Researcher: Which surface of the target does this nanobody cover?

Modeller: A patch of beta strands, with neighbouring loops and part of a helix, on a DUF3024 domain-containing protein from Methylophilaceae. All structures and binding effects here are computed predictions, not measurements.

Researcher: The target sequence is: MIAEYPVYTTECPHPNEVDRKRIEKNLAARERYKYVAPTVLAAEDGYLIRSPCCSRTVDPTGGIIDVARIEYQEGGFWRLYRMDDEKQRWMAHSEYLSLNALLARLTADTKREFWR

The starting nanobody is: EVQLVESGGGLVQPGGSLRLSCAASGRGFSLYPMAWYRQAPGKGRELVAGISRRGRTLYADSVKGRFTISRDNAKNTLYLQMNSLRPEDTAVYYCAADKTEDPDAILISEDAYDYWGQGTLVTVSS

Predicted complex (target, then binder):
């Protein structure tokens, strides 16, 4: 009796608690939403960032909004997604070779694409 | 300020080839991620290919293997080599750029790009 095993592909090392906490700490550098506490959640192949909303236009009730999704890609790239509020879907925004570069874009958010 | 001017569009038969160019001028161009977008009549603008400052590339699935994006930072010029052209490649092709410090960044969302050319028309006529 011989069991047949699949050939393993490279496993995604994300999410993990070390990087989730690293992301949480890095969000302190954000330019907007400084007086609320965003949440970094584990998600498939990455992380989901949510925050209490500070914009009455985006959510007049001040509820939780989806700020960003971060995904580790096969090949070693990081993909950043933004939420399209009108379509209520994640939209691919940009790719980076390092998480730090992605987080710099996310925290700067000069066009208010994430911290809406 | 950065200015982008596309050229090289035209009429070509299916299976043919074209090479598009985008001449860029302005301070700091060599640090910019760049891309080609296209817009067919009655459709939204879609990413064709992107390239980082350092030369890392990303292609739409519909053009992978047929199109090649490249850049010459010394000449401040972006290129798109289009081979095996199909009627569905008919569109206005736009050059896009943005100022991003990360030399390996590629921007996917059209809203992320600040600088756009006026476009060059490619018609693939069966």
């Amino acid at each position: 009796m011989i069991a047949e095993y699949p050939v393993y592909t490279t496993e995604c090392p994300h999410p993990n608690e070390v990087d989730r906490k690293r992301i949480e700490k890095n969000l302190a550098a954000r330019e907007r939403y400084k007086y609320v506490a965003p949440t970094v959640l584990a998600a498939e192949d990455g992380y989901l960032i949510r925050s209490p909303c500070c914009s009455r236009t985006v959510d007049p009730t001040g509820g939780i909004i989806d700020v960003a999704r971060i995904e580790y890609q096969e090949g070693g790239f990081w993909r950043l997604y933004r939420m399209d509020d009108e379509k209520q879907r994640w939209m691919a925004h940009s790719e980076y070779l390092s998480l730090n570069a992605l987080l710099a874009r996310l925290t700067a958010d000069t066009k208010r694409e994430f911290w809406r | 300020e950065v200015q982008l001017v596309e050229s090289g569009g035209g009429l070509v038969q299916p299976g043919g080839s074209l090479r598009l160019s985008c001449a860029a001028s302005g301070r700091g161009f060599s640090l910019y991620p760049m891309a080609w977008y296209r817009q067919a009549p009655g459709k939204g603008r879609e990413l064709v290919a992107g390239i980082s400052r350092r030369g890392r590339t990303l292609y739409a699935d519909s053009v992978k293997g047929r199109f090649t994006i490249s850049r010459d930072n010394a000449k401040n010029t972006l290129y798109l080599q289009m081979n095996s052209l199909r009627p569905e490649d008919t569109a206005v092709y736009y050059c896009a750029a943005d100022k991003t410090e990360d030399p390996d960044a590629i921007l996917i969302s059209e809203d992320a790009y600040d600088y756009w050319g006026q476009g060059t028309l490619v018609t693939v006529s069966s």

Can Arg56Ile+Ile108His in the binder be regarded as beneficial for engaging the target?

Modeller: No, it is predicted to be highly detrimental, so the starting design remains the parent, the best so far. Its Arg56, in CDR2, rests on target Phe77 and forms a salt bridge with Glu95. Its Ile108, in CDR3, lies against the target strand from Ala92 to Glu95. The mutant cannot be placed reliably. Losing the charge or adding a polar ring could be responsible.

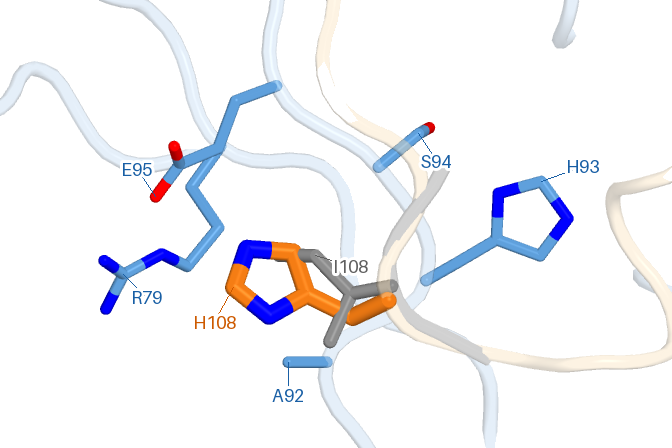
Ile108His beside target Arg79 and Ala92 to Glu95, with the old side chain gray, the new orange and target residues blue. In every panel, a dashed line is a polar contact in that particular model; the text counts only contacts that most of the models share.

Researcher: Does Ala105Asn+Ser109Asp make this a better binder?

Modeller: Yes, in the predictions it does, and this mutant becomes the parent. Both swaps sit in CDR3. Binder Asn105 touches target Tyr96, as alanine does. Binder Asp109 keeps serine's packing and backbone hydrogen bond with target His93 and adds a salt bridge to Arg82. That attraction plausibly outweighs repulsion from the target's nearby Glu113, though neither swap can take sole credit.

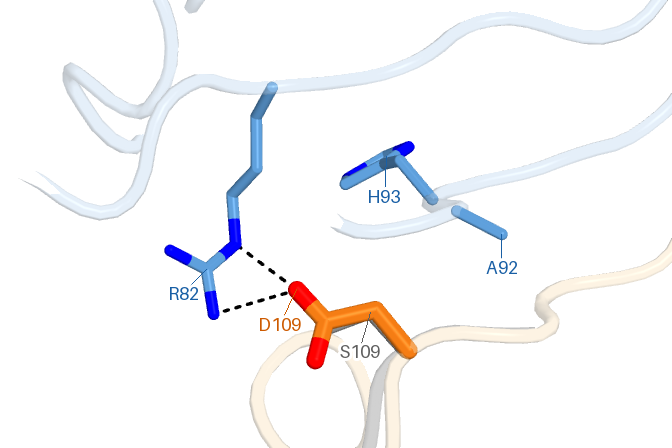
Ser109Asp with target Arg82, Ala92 and His93.

Researcher: Does Ala112Leu give better affinity than the parent has?

Modeller: No, far poorer predicted affinity. The binder's small Ala112 sits against target His93 while its backbone hydrogen-bonds to Lys111. With leucine, no dependable bound arrangement emerges, suggesting too little room for a larger side chain.

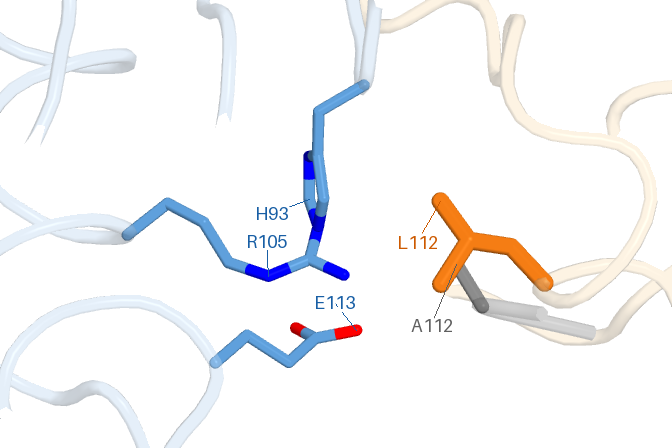
Ala112Leu with target His93, Arg105 and Glu113.

Researcher: Is Asp109Arg+Asp111Gly beneficial for engagement?

Modeller: No, it is modelled as severely detrimental, with no convincing complex. In the parent, both aspartates pair with target Arg82. Arginine would face that residue with a like charge, while glycine removes the other acid and may loosen the loop.

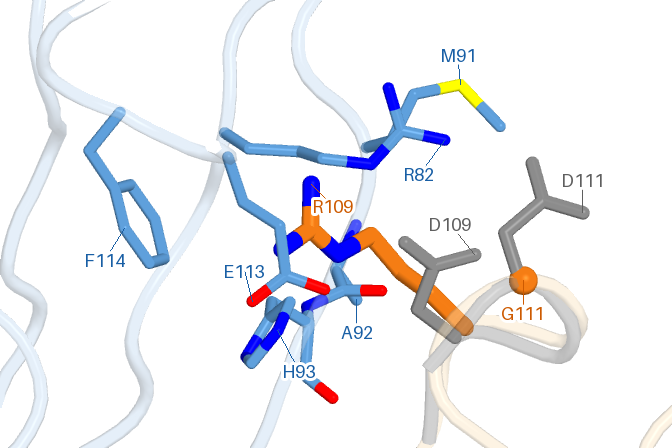
Asp109Arg+Asp111Gly laid onto the parent's pose, near target Arg82, His93 and Glu113.

Researcher: Does Leu58Tyr+Ile108Arg improve the binder?

Modeller: No, a much worse one is predicted, and its placement is uncertain. The parent's Leu58, in CDR2, only grazes target Arg79 and Glu95, whereas its Ile108 nestles against target Arg79, Ala92, His93 and Ser94. An incoming arginine might be repelled by Arg79, but the bulkier tyrosine could also contribute.

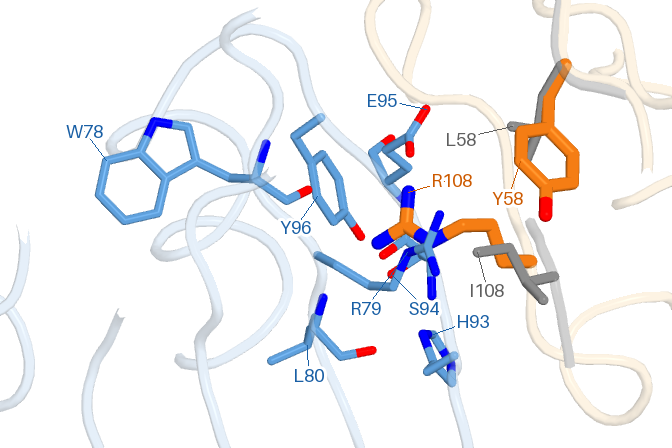
Leu58Tyr+Ile108Arg laid onto the parent's pose, near target Arg79, His93, Ser94 and Glu95.

Researcher: Does Ile108Phe raise affinity over the parent's?

Modeller: No, computed affinity falls sharply. Isoleucine combines its packing with a backbone hydrogen bond to target His93, while phenylalanine yields no trustworthy fit. Both are hydrophobic, so I infer that size and shape matter: a broad, rigid ring may hold the backbones apart.

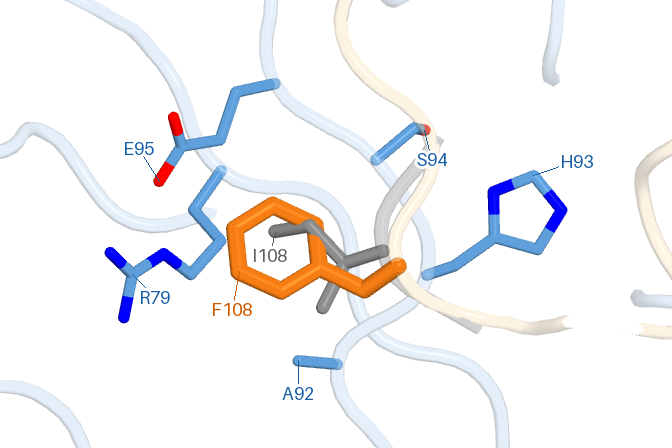
Ile108Phe with target Arg79 and Ala92 to Glu95.

Researcher: Can Arg56Ile+Ile106Val be considered beneficial?

Modeller: No, it is predicted to be inconsequential, and the parent stays. Binder Ile56 still touches target Phe77 and Leu97 but loses arginine's salt bridge and hydrogen bond to Glu95. Binder Val106 preserves the backbone hydrogen bond to Glu95. Elsewhere some packing shifts, and binder Asp102 gains a salt bridge with target Arg105, perhaps compensating. Since Ile56 is tolerated here, histidine looks the likelier problem in Arg56Ile+Ile108His.

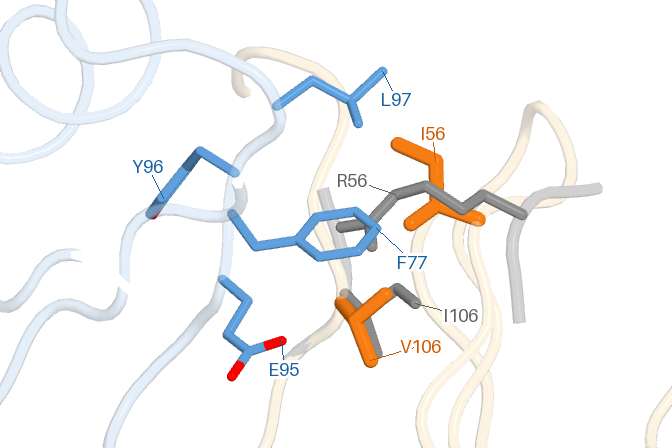
Arg56Ile+Ile106Val with target Phe77, Glu95, Tyr96 and Leu97.

Researcher: Does Ile108Asn make a better binder?

Modeller: No, a far worse one in the predictions, without a well-defined binding position. Asparagine is near isoleucine in size but polar, and probably cannot replace its nonpolar packing against target Arg79 and Ala92 to Ser94. Avoiding bulk seems insufficient here.

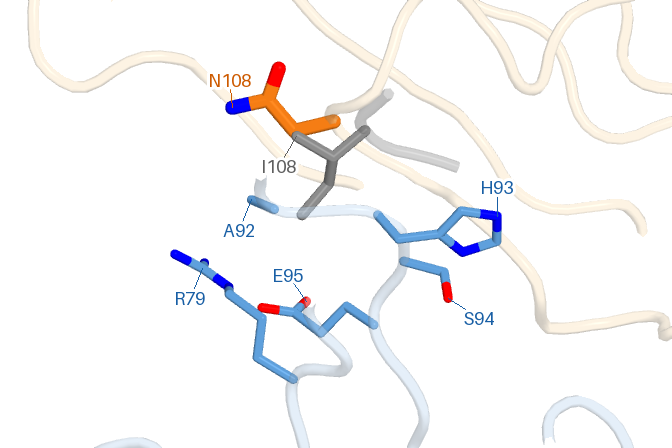
Ile108Asn laid onto the parent's pose, beside target Arg79 and Ala92 to Glu95.

Researcher: Does Asp109Lys give better affinity than the parent?

Modeller: No, expected affinity is much poorer, and the mutant's contacts are uncertain. Lysine might seem suited to target Glu113, but it replaces aspartate's salt bridge to target Arg82 with likely repulsion. Arg82 appears to be the more important neighbour.

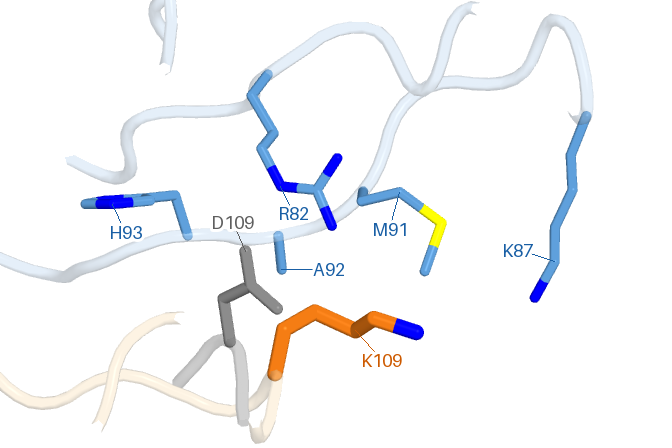
Asp109Lys laid onto the parent's pose, near target Arg82, Lys87 and His93.

Researcher: Is Asp109Thr beneficial for engaging the target?

Modeller: No, it is predicted to be strongly detrimental, leaving no reliable complex. Threonine cannot form the salt bridge with target Arg82, yet neither can serine, which fits in the starting design. Threonine's branching may additionally disturb the backbone hydrogen bond to target His93.

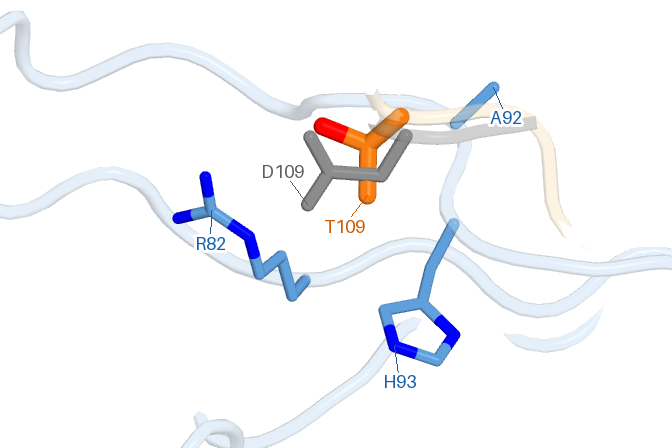
Asp109Thr with target Arg82, Ala92 and His93.

Researcher: Does Ile106Lys+Ile108Leu make the binder better?

Modeller: No, it is modelled as far worse, with no clear placement. The parent's isoleucines pair backbone to backbone with target Glu95 and His93, respectively. Isoleucine branches close to the backbone and favors an extended strand, so either replacement might weaken that pairing. Their effects cannot be separated here.

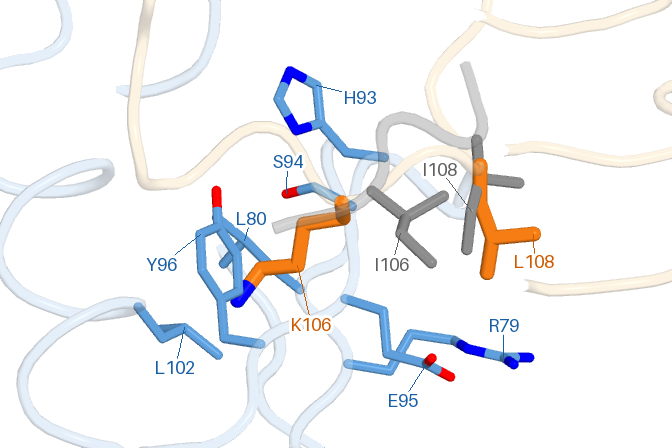
Ile106Lys+Ile108Leu laid onto the parent's pose, near target Arg79 and His93 to Tyr96.

Researcher: Does Asn105Arg improve on the parent's affinity?

Modeller: Yes, predicted affinity is better, and this becomes the parent, retaining Asp109. Like asparagine, the binder's Arg105 lies against target Tyr96, though it brings a like charge near the target's own Arg105. Elsewhere, binder Ile108 regains contact with target Glu95, and binder Asp111 adds a backbone hydrogen bond to target Lys111. Losses include binder Asp98's salt bridge to that lysine. Arginine's flat guanidinium group may suit the tyrosine ring, but the surrounding shifts could matter too.

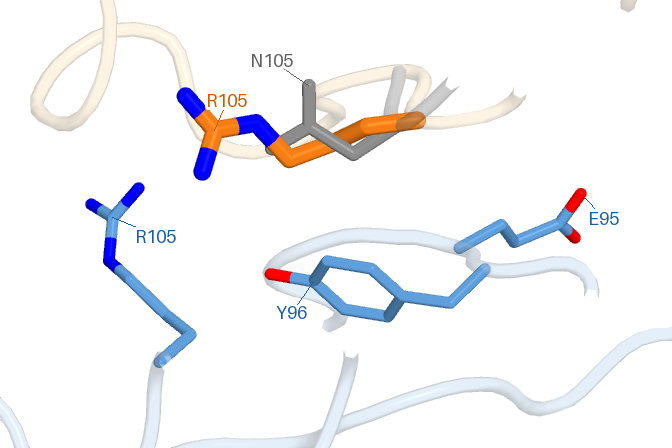
Binder Asn105Arg with target Glu95, Tyr96 and Arg105.

Researcher: Can Arg105Lys in the binder be regarded as beneficial?

Modeller: No, its computed effect is highly detrimental. Lysine also touches target Tyr96 and sits near target Arg105, so the contacts do not explain the drop. Positive charge alone seems not to account for arginine's advantage.

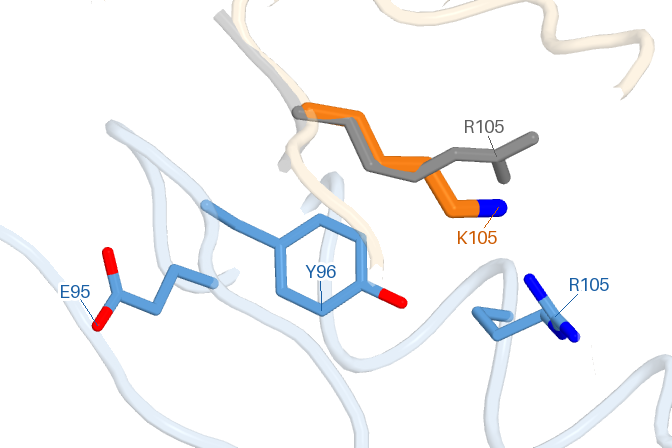
Binder Arg105Lys with target Glu95, Tyr96 and Arg105.

Researcher: Does Leu107Trp produce a better binder?

Modeller: No, a much worse one is expected. The parent's Leu107, in CDR3, only brushes target His93, Ser94 and Arg105, yet the mutant finds no convincing fit. Light contact need not mean spare room, and tryptophan may crowd the paired backbones.

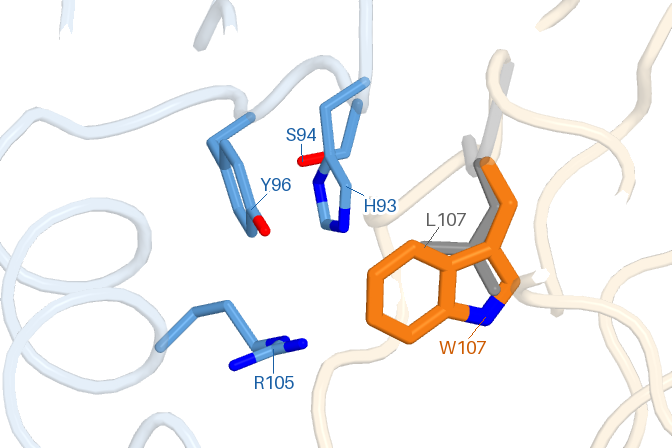
Leu107Trp with target His93, Ser94, Tyr96 and Arg105.

Researcher: Does Leu107Asp give better affinity than the parent has?

Modeller: No, far poorer predicted affinity. Aspartate gains a salt bridge to target Arg105, but binder Ile108 loses contact with target Arg79, and binder Ala112 with target His93 and Lys111. The new charge pair seems to come at the expense of the loop's wider fit.

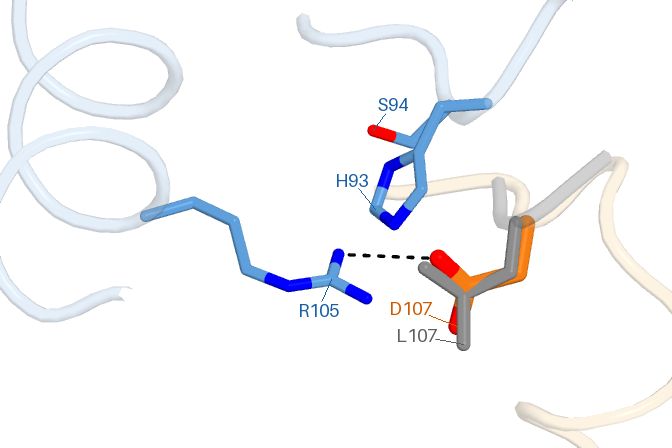
Leu107Asp with target His93, Ser94 and Arg105.

Researcher: Which design is best overall?

Modeller: The one carrying Ala105Arg+Ser109Asp relative to the start. It is predicted to bind far better than the starting design, with a confidently modelled interface.

Its sequence is: EVQLVESGGGLVQPGGSLRLSCAASGRGFSLYPMAWYRQAPGKGRELVAGISRRGRTLYADSVKGRFTISRDNAKNTLYLQMNSLRPEDTAVYYCAADKTEDPDRILIDEDAYDYWGQGTLVTVSS

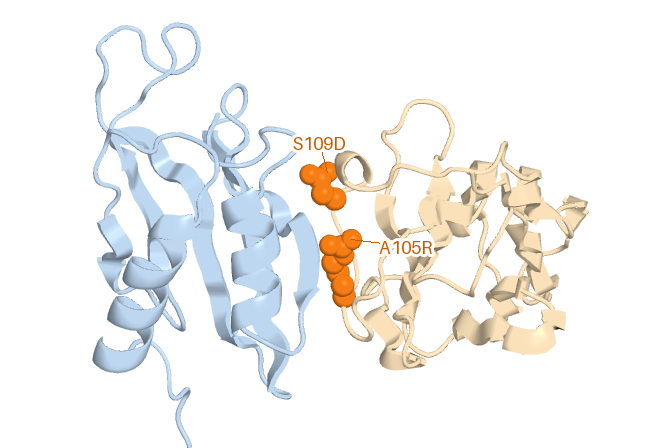
The final complex, with the target pale blue, the binder pale orange and the changed binder side chains, Arg105 and Asp109, as orange spheres.

Researcher: What does this target want from a binder?

Modeller: The predictions favor a CDR3 whose backbone at positions 106, 108 and 109 pairs with target Glu95 and His93. They favor isoleucine at binder position 108, aspartates at 109 and 111 facing target Arg82, arginine at 105 against target Tyr96, leucine at 107 and a small alanine at 112. Binder Asp114 pairs with target Lys111, though no swap probes it. There is some latitude at binder positions 56 and 106, where isoleucine and valine are tolerated together.

They disfavor aromatic or polar replacements at binder position 108, positive charge or threonine at 109, lysine at 105, extra bulk at 107 or 112, and a salt bridge from 107 that costs neighbouring packing.